# A nanobody against holo-[acyl-carrier-protein] synthase

Our starting design was a 124-residue nanobody that sat across several helices and a loop of bacterial holo-[acyl-carrier-protein] synthase, mainly through CDR3. All the structures and binding outcomes here were computed, and none was measured.

The target: MIIAIGIDLIEISRIEEVFSRQGERFARRVFTDAEVEYCEARASRFASYAARFAAKEAAMKALGTGWADGIAWRDIEVVRDERGTPSLELRGRALARLAEVGASKAHLSLTHSNDLAMAQVILEA

The starting nanobody: DVQLVESGGGLVHPGGSLRLSCAASGRTLSIYAVGWFRQAPGKDREFVAAINWRGTLTYYADSVQGRFTISRDNDKNSVYLQMNSLKPEDTAVYYCAAQLLRLSPSEPEDYDYWGRGTQVTVSS

Predicted structure:
Amino acid sequence: MIIAIGIDLIEISRIEEVFSRQGERFARRVFTDAEVEYCEARASRFASYAARFAAKEAAMKALGTGWADGIAWRDIEVVRDERGTPSLELRGRALARLAEVGASKAHLSLTHSNDLAMAQVILEA
Amino acid sequence: DVQLVESGGGLVHPGGSLRLSCAASGRTLSIYAVGWFRQAPGKDREFVAAINWRGTLTYYADSVQGRFTISRDNDKNSVYLQMNSLKPEDTAVYYCAAQLLRLSPSEPEDYDYWGRGTQVTVSS
């Protein structure tokens, strides 16, 4: 049963601009070490970062959270399975919130084109 | 790059009201989350209020909750801080700041652009 849906769209150039202004502080604030390692290995690294930021935003929207509700950006991690398919791993307060809304699974799809990255999250019971 | 200009400051008696404006040039504010900070003489800069780029999320410091309201008008390329029930402890220079994302409402280091500030003085 579908519990909630979240979607987010972000400009890749906006992510690039934040990196140019904030550097590693932004990366450490928002992305896990594994996410940074993956993104830095990509030729189009800012597209990979932007897609992951969109995934975290989409997850927060699906969870119905407000600004500063205690969910850390790093508690919502984009991981990859054996086939290389992106998926979400939730921890801490994000995981607790998933249970609070009555969901047990979070599904993820990512894409990017031109200067846009997009993510969709579906919460399932 | 964006340049921010605050206006609307001034002298007001306790219990009075002021409306601060933050206007942008160079780029539209509609792509930024915006925050207000203030700094009293001899004190550290403190967070007041923030609003995301769509205006759907707001956050307030405890000391101003219920008295101040942040809003935005993207058609006028402006963000406002309506300050009601003003107290002497609200006396400060008020700064408008913008961030490219909405990382944290209250952390100054997450704000990428800053205005020069406008003085608000609340006294008898």

Numbering runs sequentially along each chain, without an antibody scheme. At the centre, the binder's L100, L101 and L103 covered a hydrophobic patch that included target V18, F26, F53 and W73. Beside it, all three CDRs gathered around target W67. At the rim, the binder's acidic E109, D110 and D112 faced target R21, R25 and R29.

Each round made one or more swaps in the nanobody and compared the result with the reference, the best design up to that point.

## CDR3 and its neighbours

Round 1 combined I51L, L103R and Y113L. I51 had grazed target W67, L103 had rested on target F26 and W73, and Y113 had hydrogen-bonded to target E17 while leaning on R21. Given these swaps, the model expected greatly diminished binding. It found no reliable pose, so we can only infer that a charge in the aromatic patch contributed.

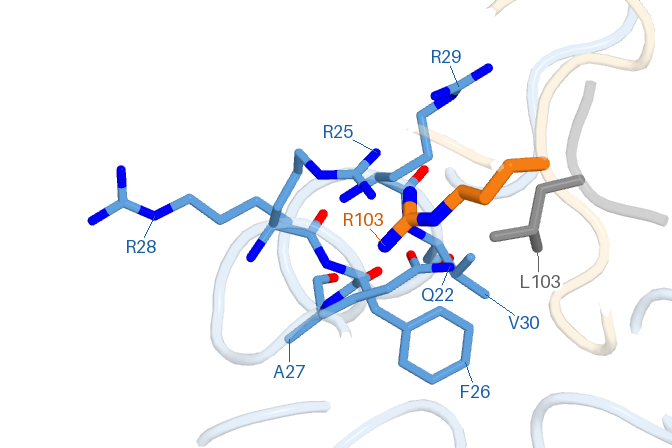
L103R overlaid on the earlier pose near target F26, R29 and V30, with the old side chain gray, the new one orange and target residues blue. In every panel, a dashed line is a polar contact in that particular model; the discussion ignores those that don't recur across predictions.

Round 2 tried D110N, at an aspartate that formed salt bridges with target R25 and R29. Built into the reference, this swap was predicted to loosen binding. The nanobody could no longer be placed with confidence. Asparagine has nearly the same shape but is neutral, so the charge was probably what mattered.

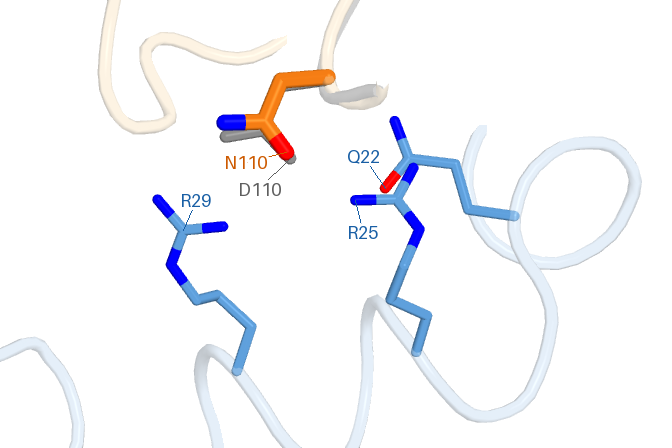
D110N overlaid on the earlier pose, beside target Q22, R25 and R29.

Round 3 paired L103Y with D110S, changing the leucine on target F26 and W73 along with that same aspartate. This variant was expected to bind far less tightly than the reference, and no dependable pose emerged. Losing the charge probably hurt again, and tyrosine may also have crowded the patch.

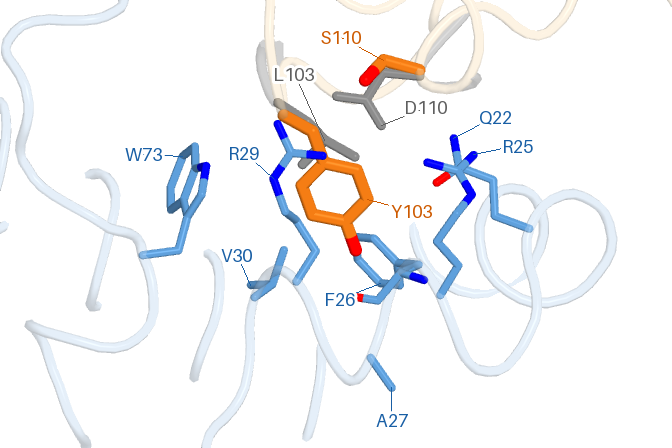
L103Y and D110S overlaid on the earlier pose, near target R25, F26, R29 and W73.

Round 4 made P105Y, where proline lay against target W67. The predicted outcome was a loss of affinity. Tyrosine still met that tryptophan, and binder D1 gained a salt bridge to target R21, so the contacts did not explain the loss. Perhaps proline's rigid ring had helped shape the loop.

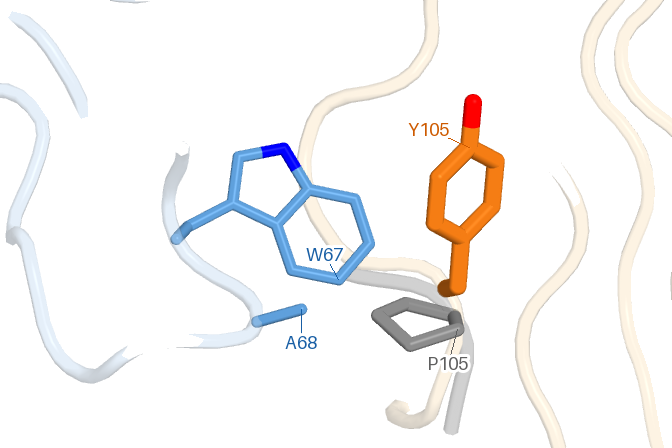
P105Y beside target W67 and A68.

Round 5 brought R102Q, L103I and Y113K. R102 had formed a salt bridge with target E57 and touched W67 and W73; L103 had met target F26 and W73, and Y113 target E17 and R21. With all three swaps, the model expected essentially unaltered binding, and the reference stayed.

Q102 kept target W67 but lost the bridge, I103 lay against target F26 and R29, and K113 put a positive charge near target R21. Two backbone hydrogen bonds at the rim also went. Either the lost contacts were dispensable, or the swaps offset one another.

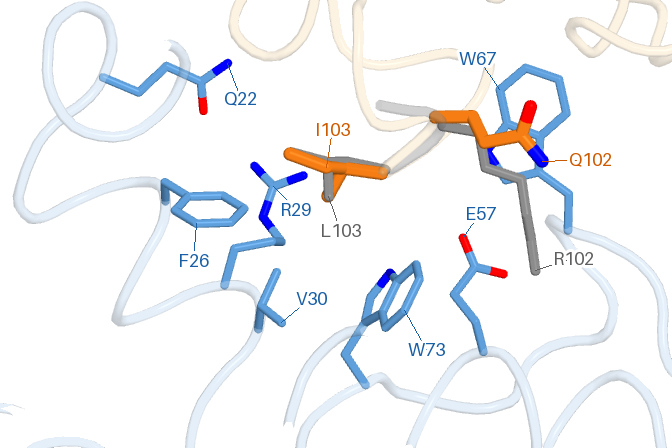
L103I and R102Q among target F26, R29, E57, W67 and W73.

Round 6 joined R102Y and P105L. Both old residues had touched target W67, and the arginine had also paired with target E57. Together, the swaps were computed to loosen binding sharply, leaving no trustworthy pose. A stiff ring at 102 and the loss of proline could each have disturbed the loop.

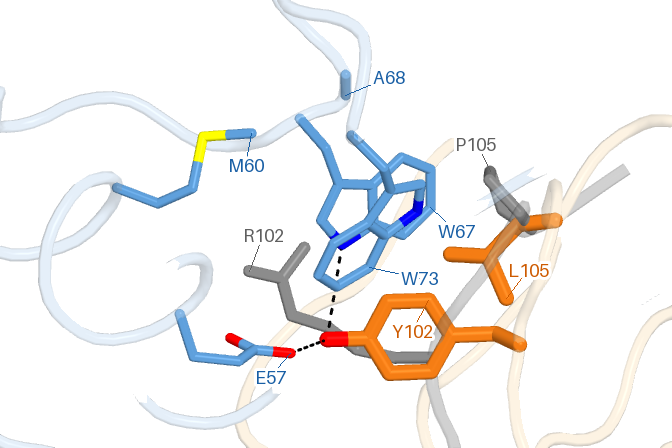
R102Y and P105L near target E57, M60, W67 and W73.

Round 7 tested S106A, at a serine with no lasting target contact. By prediction, the variant might well bind as tightly as the reference, which was retained. Alanine made no steady contact either, which probably explains the indifference.

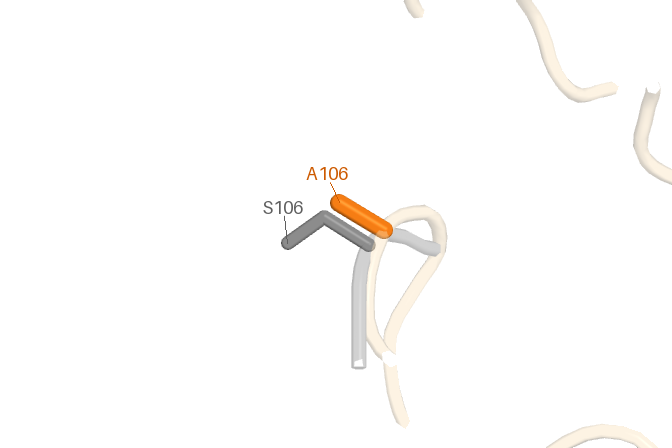
S106A, with no target residue near enough to draw.

Round 8 combined R27Y in CDR1 with Y113D. R27 had formed a salt bridge with target E17, while Y113 had met target E17 and R21. Here the prediction was reduced affinity. Y27 rested on target E17, D113 lost steady contact, and the pose shifted, bringing binder W53 to target E57 and binder R54 to target D8. Those additions apparently did not repay the losses, which included binder L100's backbone hydrogen bond to target R14.

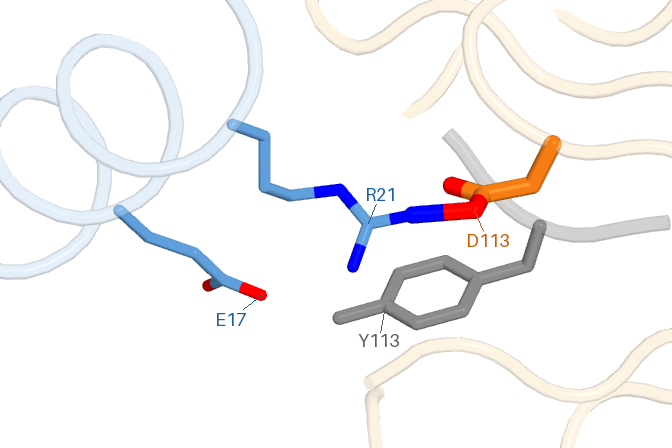
Y113D with target E17 and R21.

Round 9 introduced L100R, P105R and E109Q. L100 had lain on target R14, E17 and V18, P105 on target W67, and E109 had paired with target R25. Given this trio, the model expected much weaker binding and could not settle on a pose. Adding positive charge against an arginine-rich surface was a plausible cause, though no single swap could be blamed.

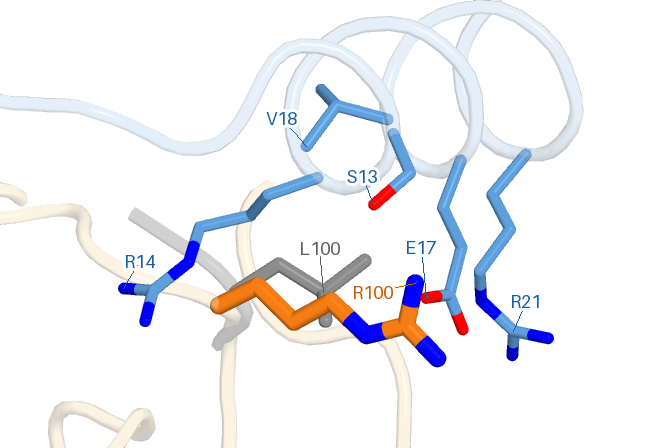
L100R overlaid on the earlier pose, near target R14, E17, V18 and R21.

## Around target R14 and V18

Round 10, still working from the starting design, paired I31Y with L101V. I31 had made a backbone hydrogen bond to target R14, and L101 had sat among target R14, I15, V18, F26 and F53. Engineered into the reference, the pair was predicted to tighten binding, and both were carried forward.

Y31 added a hydrogen bond to target E11, while V101 kept target V18, F26 and F53. The backbone bond to target W67 passed from binder R102 to L103, which gave up its bond to target W73. The smaller valine may have let CDR3 settle differently, but this round could not separate the swaps.

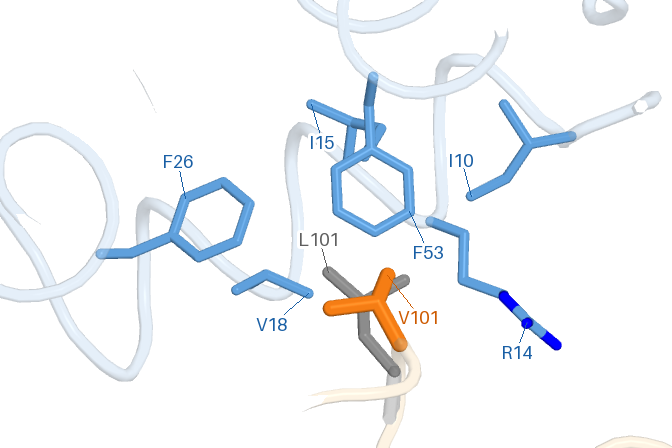
L101V among target R14, I15, V18, F26 and F53.

Round 11 made L29S, at a CDR1 leucine without steady target contact. On its own, this swap was expected to give tighter binding, and the variant became the reference. Serine only brushed target R14, but binder S30 took over Y31's backbone bond to that arginine. Binder Y32 met target W67 as binder N52 left it, and binder R102 settled against target E57. The benefit was probably indirect, through a rearranged CDR1.

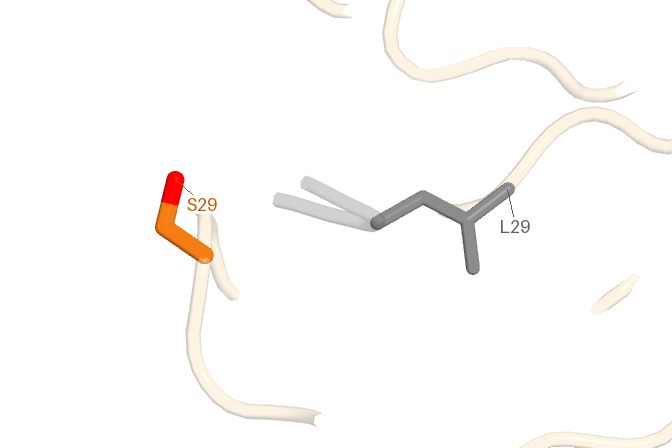
L29S, with the old binder overlaid on the new pose and no target residue near enough to draw.

Round 12 tried L100F. The leucine had touched target E17 and V18 and made a backbone hydrogen bond to target R14. The predicted outcome was a large loss of affinity. Phenylalanine retained only the E17 contact, suggesting that its broad ring could not fit where leucine had.

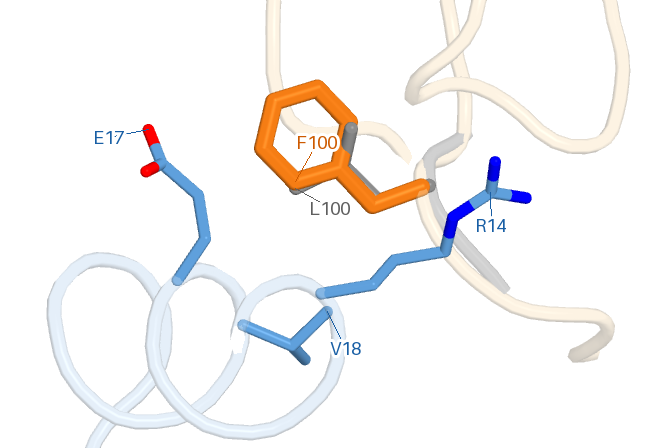
L100F beside target R14, E17 and V18.

Round 13 applied V101L, restoring leucine where valine now touched target R14, V18, F26 and F53. Given this reversal, the model expected diminished binding, so valine stayed. Leucine actually reached more of the target, adding I10 and I15. More contacts need not mean a better fit, and the extra bulk may have strained the loop's placement.

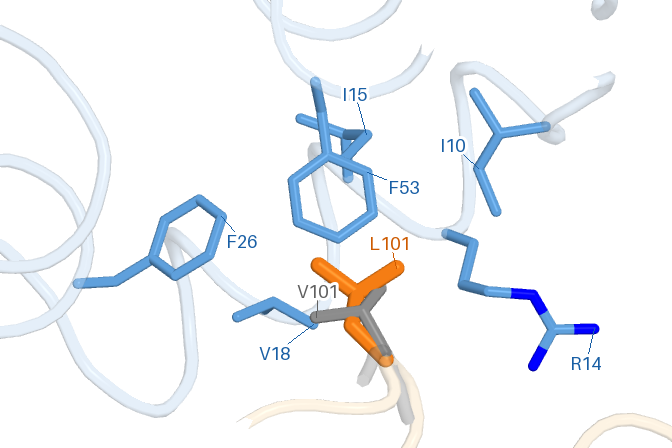
V101L among target I10, R14, I15, V18, F26 and F53.

## The target's W67 loop and arginine rim

Round 14 made A50Y in CDR2, where alanine lay against target W67. Placed in the reference, it was predicted to preserve binding, and it was not adopted. Tyrosine had no steady target contact. Binder Y32 and A33 also left the tryptophan while binder S104 reached it, so a rearrangement may have compensated.

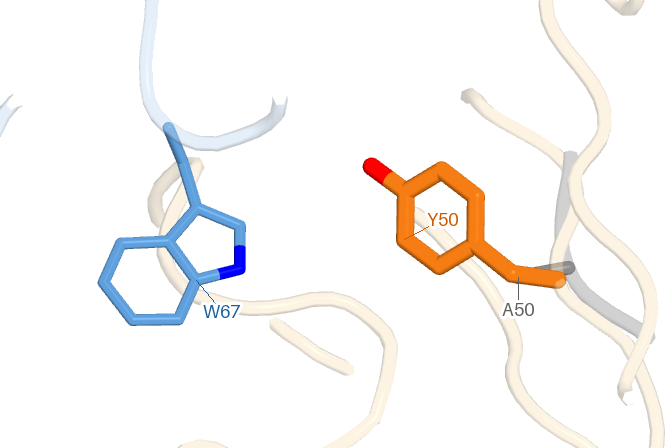
A50Y with target W67.

Round 15 tested D110W, at the aspartate bridging target R25 and R29. Taken alone, the variant was expected to bind less tightly than the reference. Tryptophan spread over target Q22, R25 and R29, and binder E107 picked up a salt bridge to the last of these. As with asparagine, the likely cost was the missing negative charge at 110.

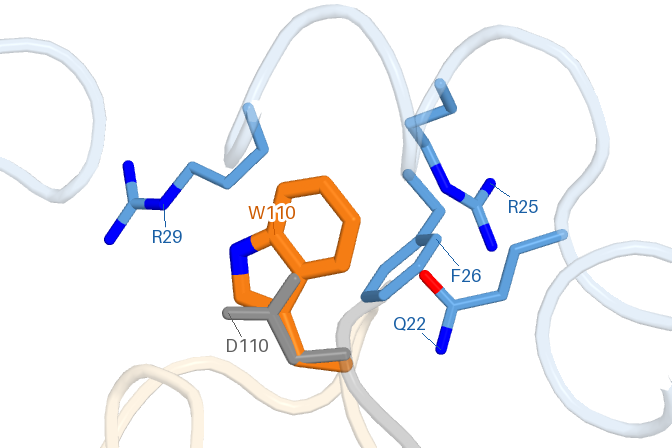
D110W near target Q22, R25, F26 and R29.

Round 16 made E109D. The glutamate had rested on target R25, forming both a salt bridge and a backbone hydrogen bond. The prediction was no real change in affinity, and glutamate stayed. Aspartate kept all these interactions, so the shorter acid apparently reached well enough.

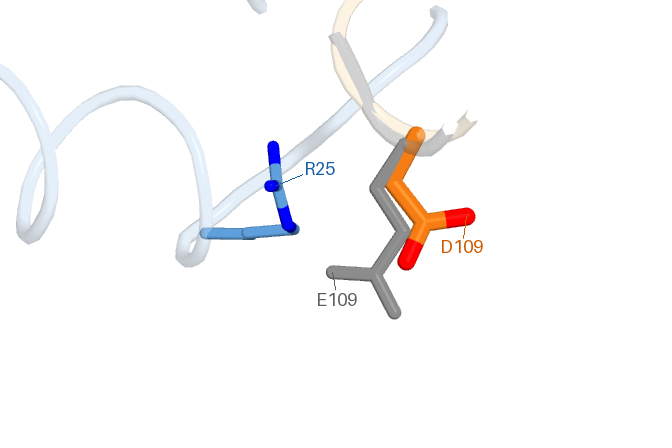
E109D beside target R25.

Round 17 combined R102F and E109A. R102 had paired with target E57 and leaned on W67, while E109 had paired with target R25. With both swaps, the model expected weaker binding. F102 merely skimmed target E57 and W73, and A109 held on to target R25 without the charge. Losing two salt bridges was a plausible cause, although binder Y32 and A33 also left target W67.

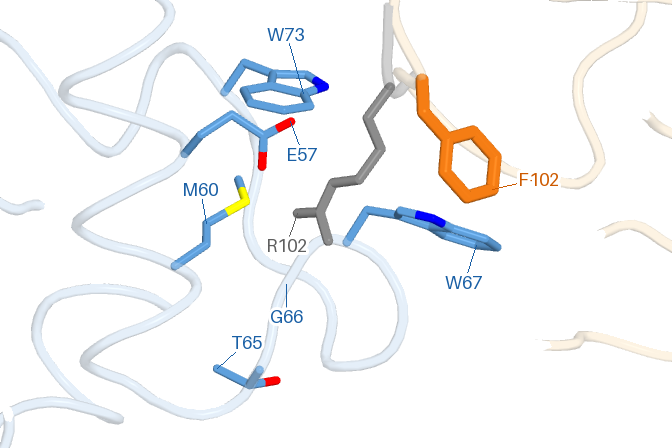
R102F near target E57, M60, W67 and W73.

## CDR1 beside the target's R14 helix

Round 18 brought S30W, Y31I and Y32W. S30 had made a backbone hydrogen bond to target R14, Y31 had only grazed that arginine, and Y32 had rested on target W67. Built into the reference, the three swaps were predicted to tighten binding, and all were kept.

W30 retained the backbone bond and lay across target S13, R14 and E17. I31 had no steady contact, and W32 just brushed target W67. Binder R102 traded close packing on target E57 for M60 and W73 while keeping its salt bridge, and binder R27 lost its bridge to target E17. The broad face of W30 offered a plausible explanation, but its contribution was never isolated.

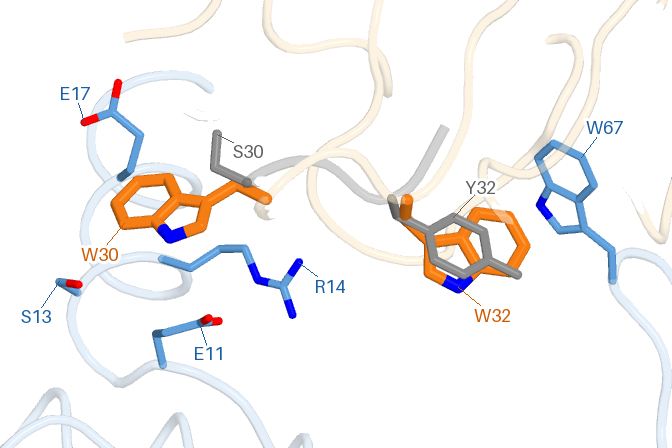
S30W and Y32W with target E11, S13, R14, E17 and W67.

## The whole interface

That design was the best overall, with a confidently modelled interface and predicted binding far better than at the start. It carried L29S, S30W, Y32W and L101V, with position 31 back at isoleucine.

The final nanobody: DVQLVESGGGLVHPGGSLRLSCAASGRTSWIWAVGWFRQAPGKDREFVAAINWRGTLTYYADSVQGRFTISRDNDKNSVYLQMNSLKPEDTAVYYCAAQLVRLSPSEPEDYDYWGRGTQVTVSS

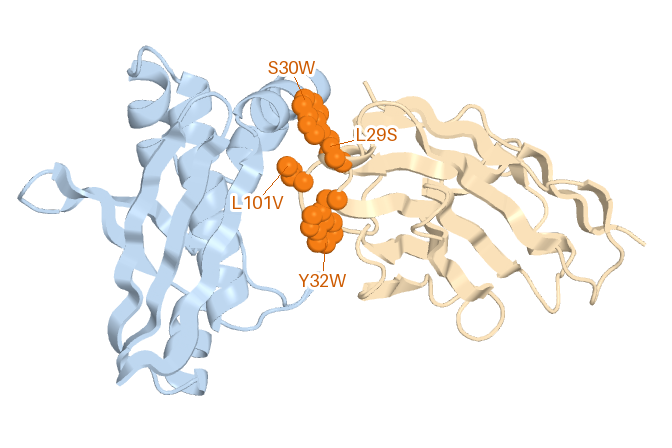
The final complex, with the target pale blue, the binder pale orange and side chains that differ from the start as orange spheres.

So what did this target want? At the centre, the predictions favored aliphatic side chains of modest size: leucine over phenylalanine at binder position 100, and valine over leucine at 101. Leucine suited 103, where isoleucine appeared in a neutral combination, and arginine and tyrosine only in poor ones.

Around target W67, they favored proline at binder position 105, with arginine at 102 reaching target E57. Glutamine at 102 was tolerated alongside other swaps, whereas both combinations with an aromatic ring there fared worse. In CDR1, they favored serine at 29 and the W30, I31 and W32 set, with W30 covering the target helix.

At the rim, they favored a negative charge at binder position 110, facing target R25 and R29, and accepted either acid at 109. By these predictions, the things to avoid were neutralizing 110, enlarging the central hydrophobic side chains and, more tentatively, adding positive charge against a surface already rich in arginine.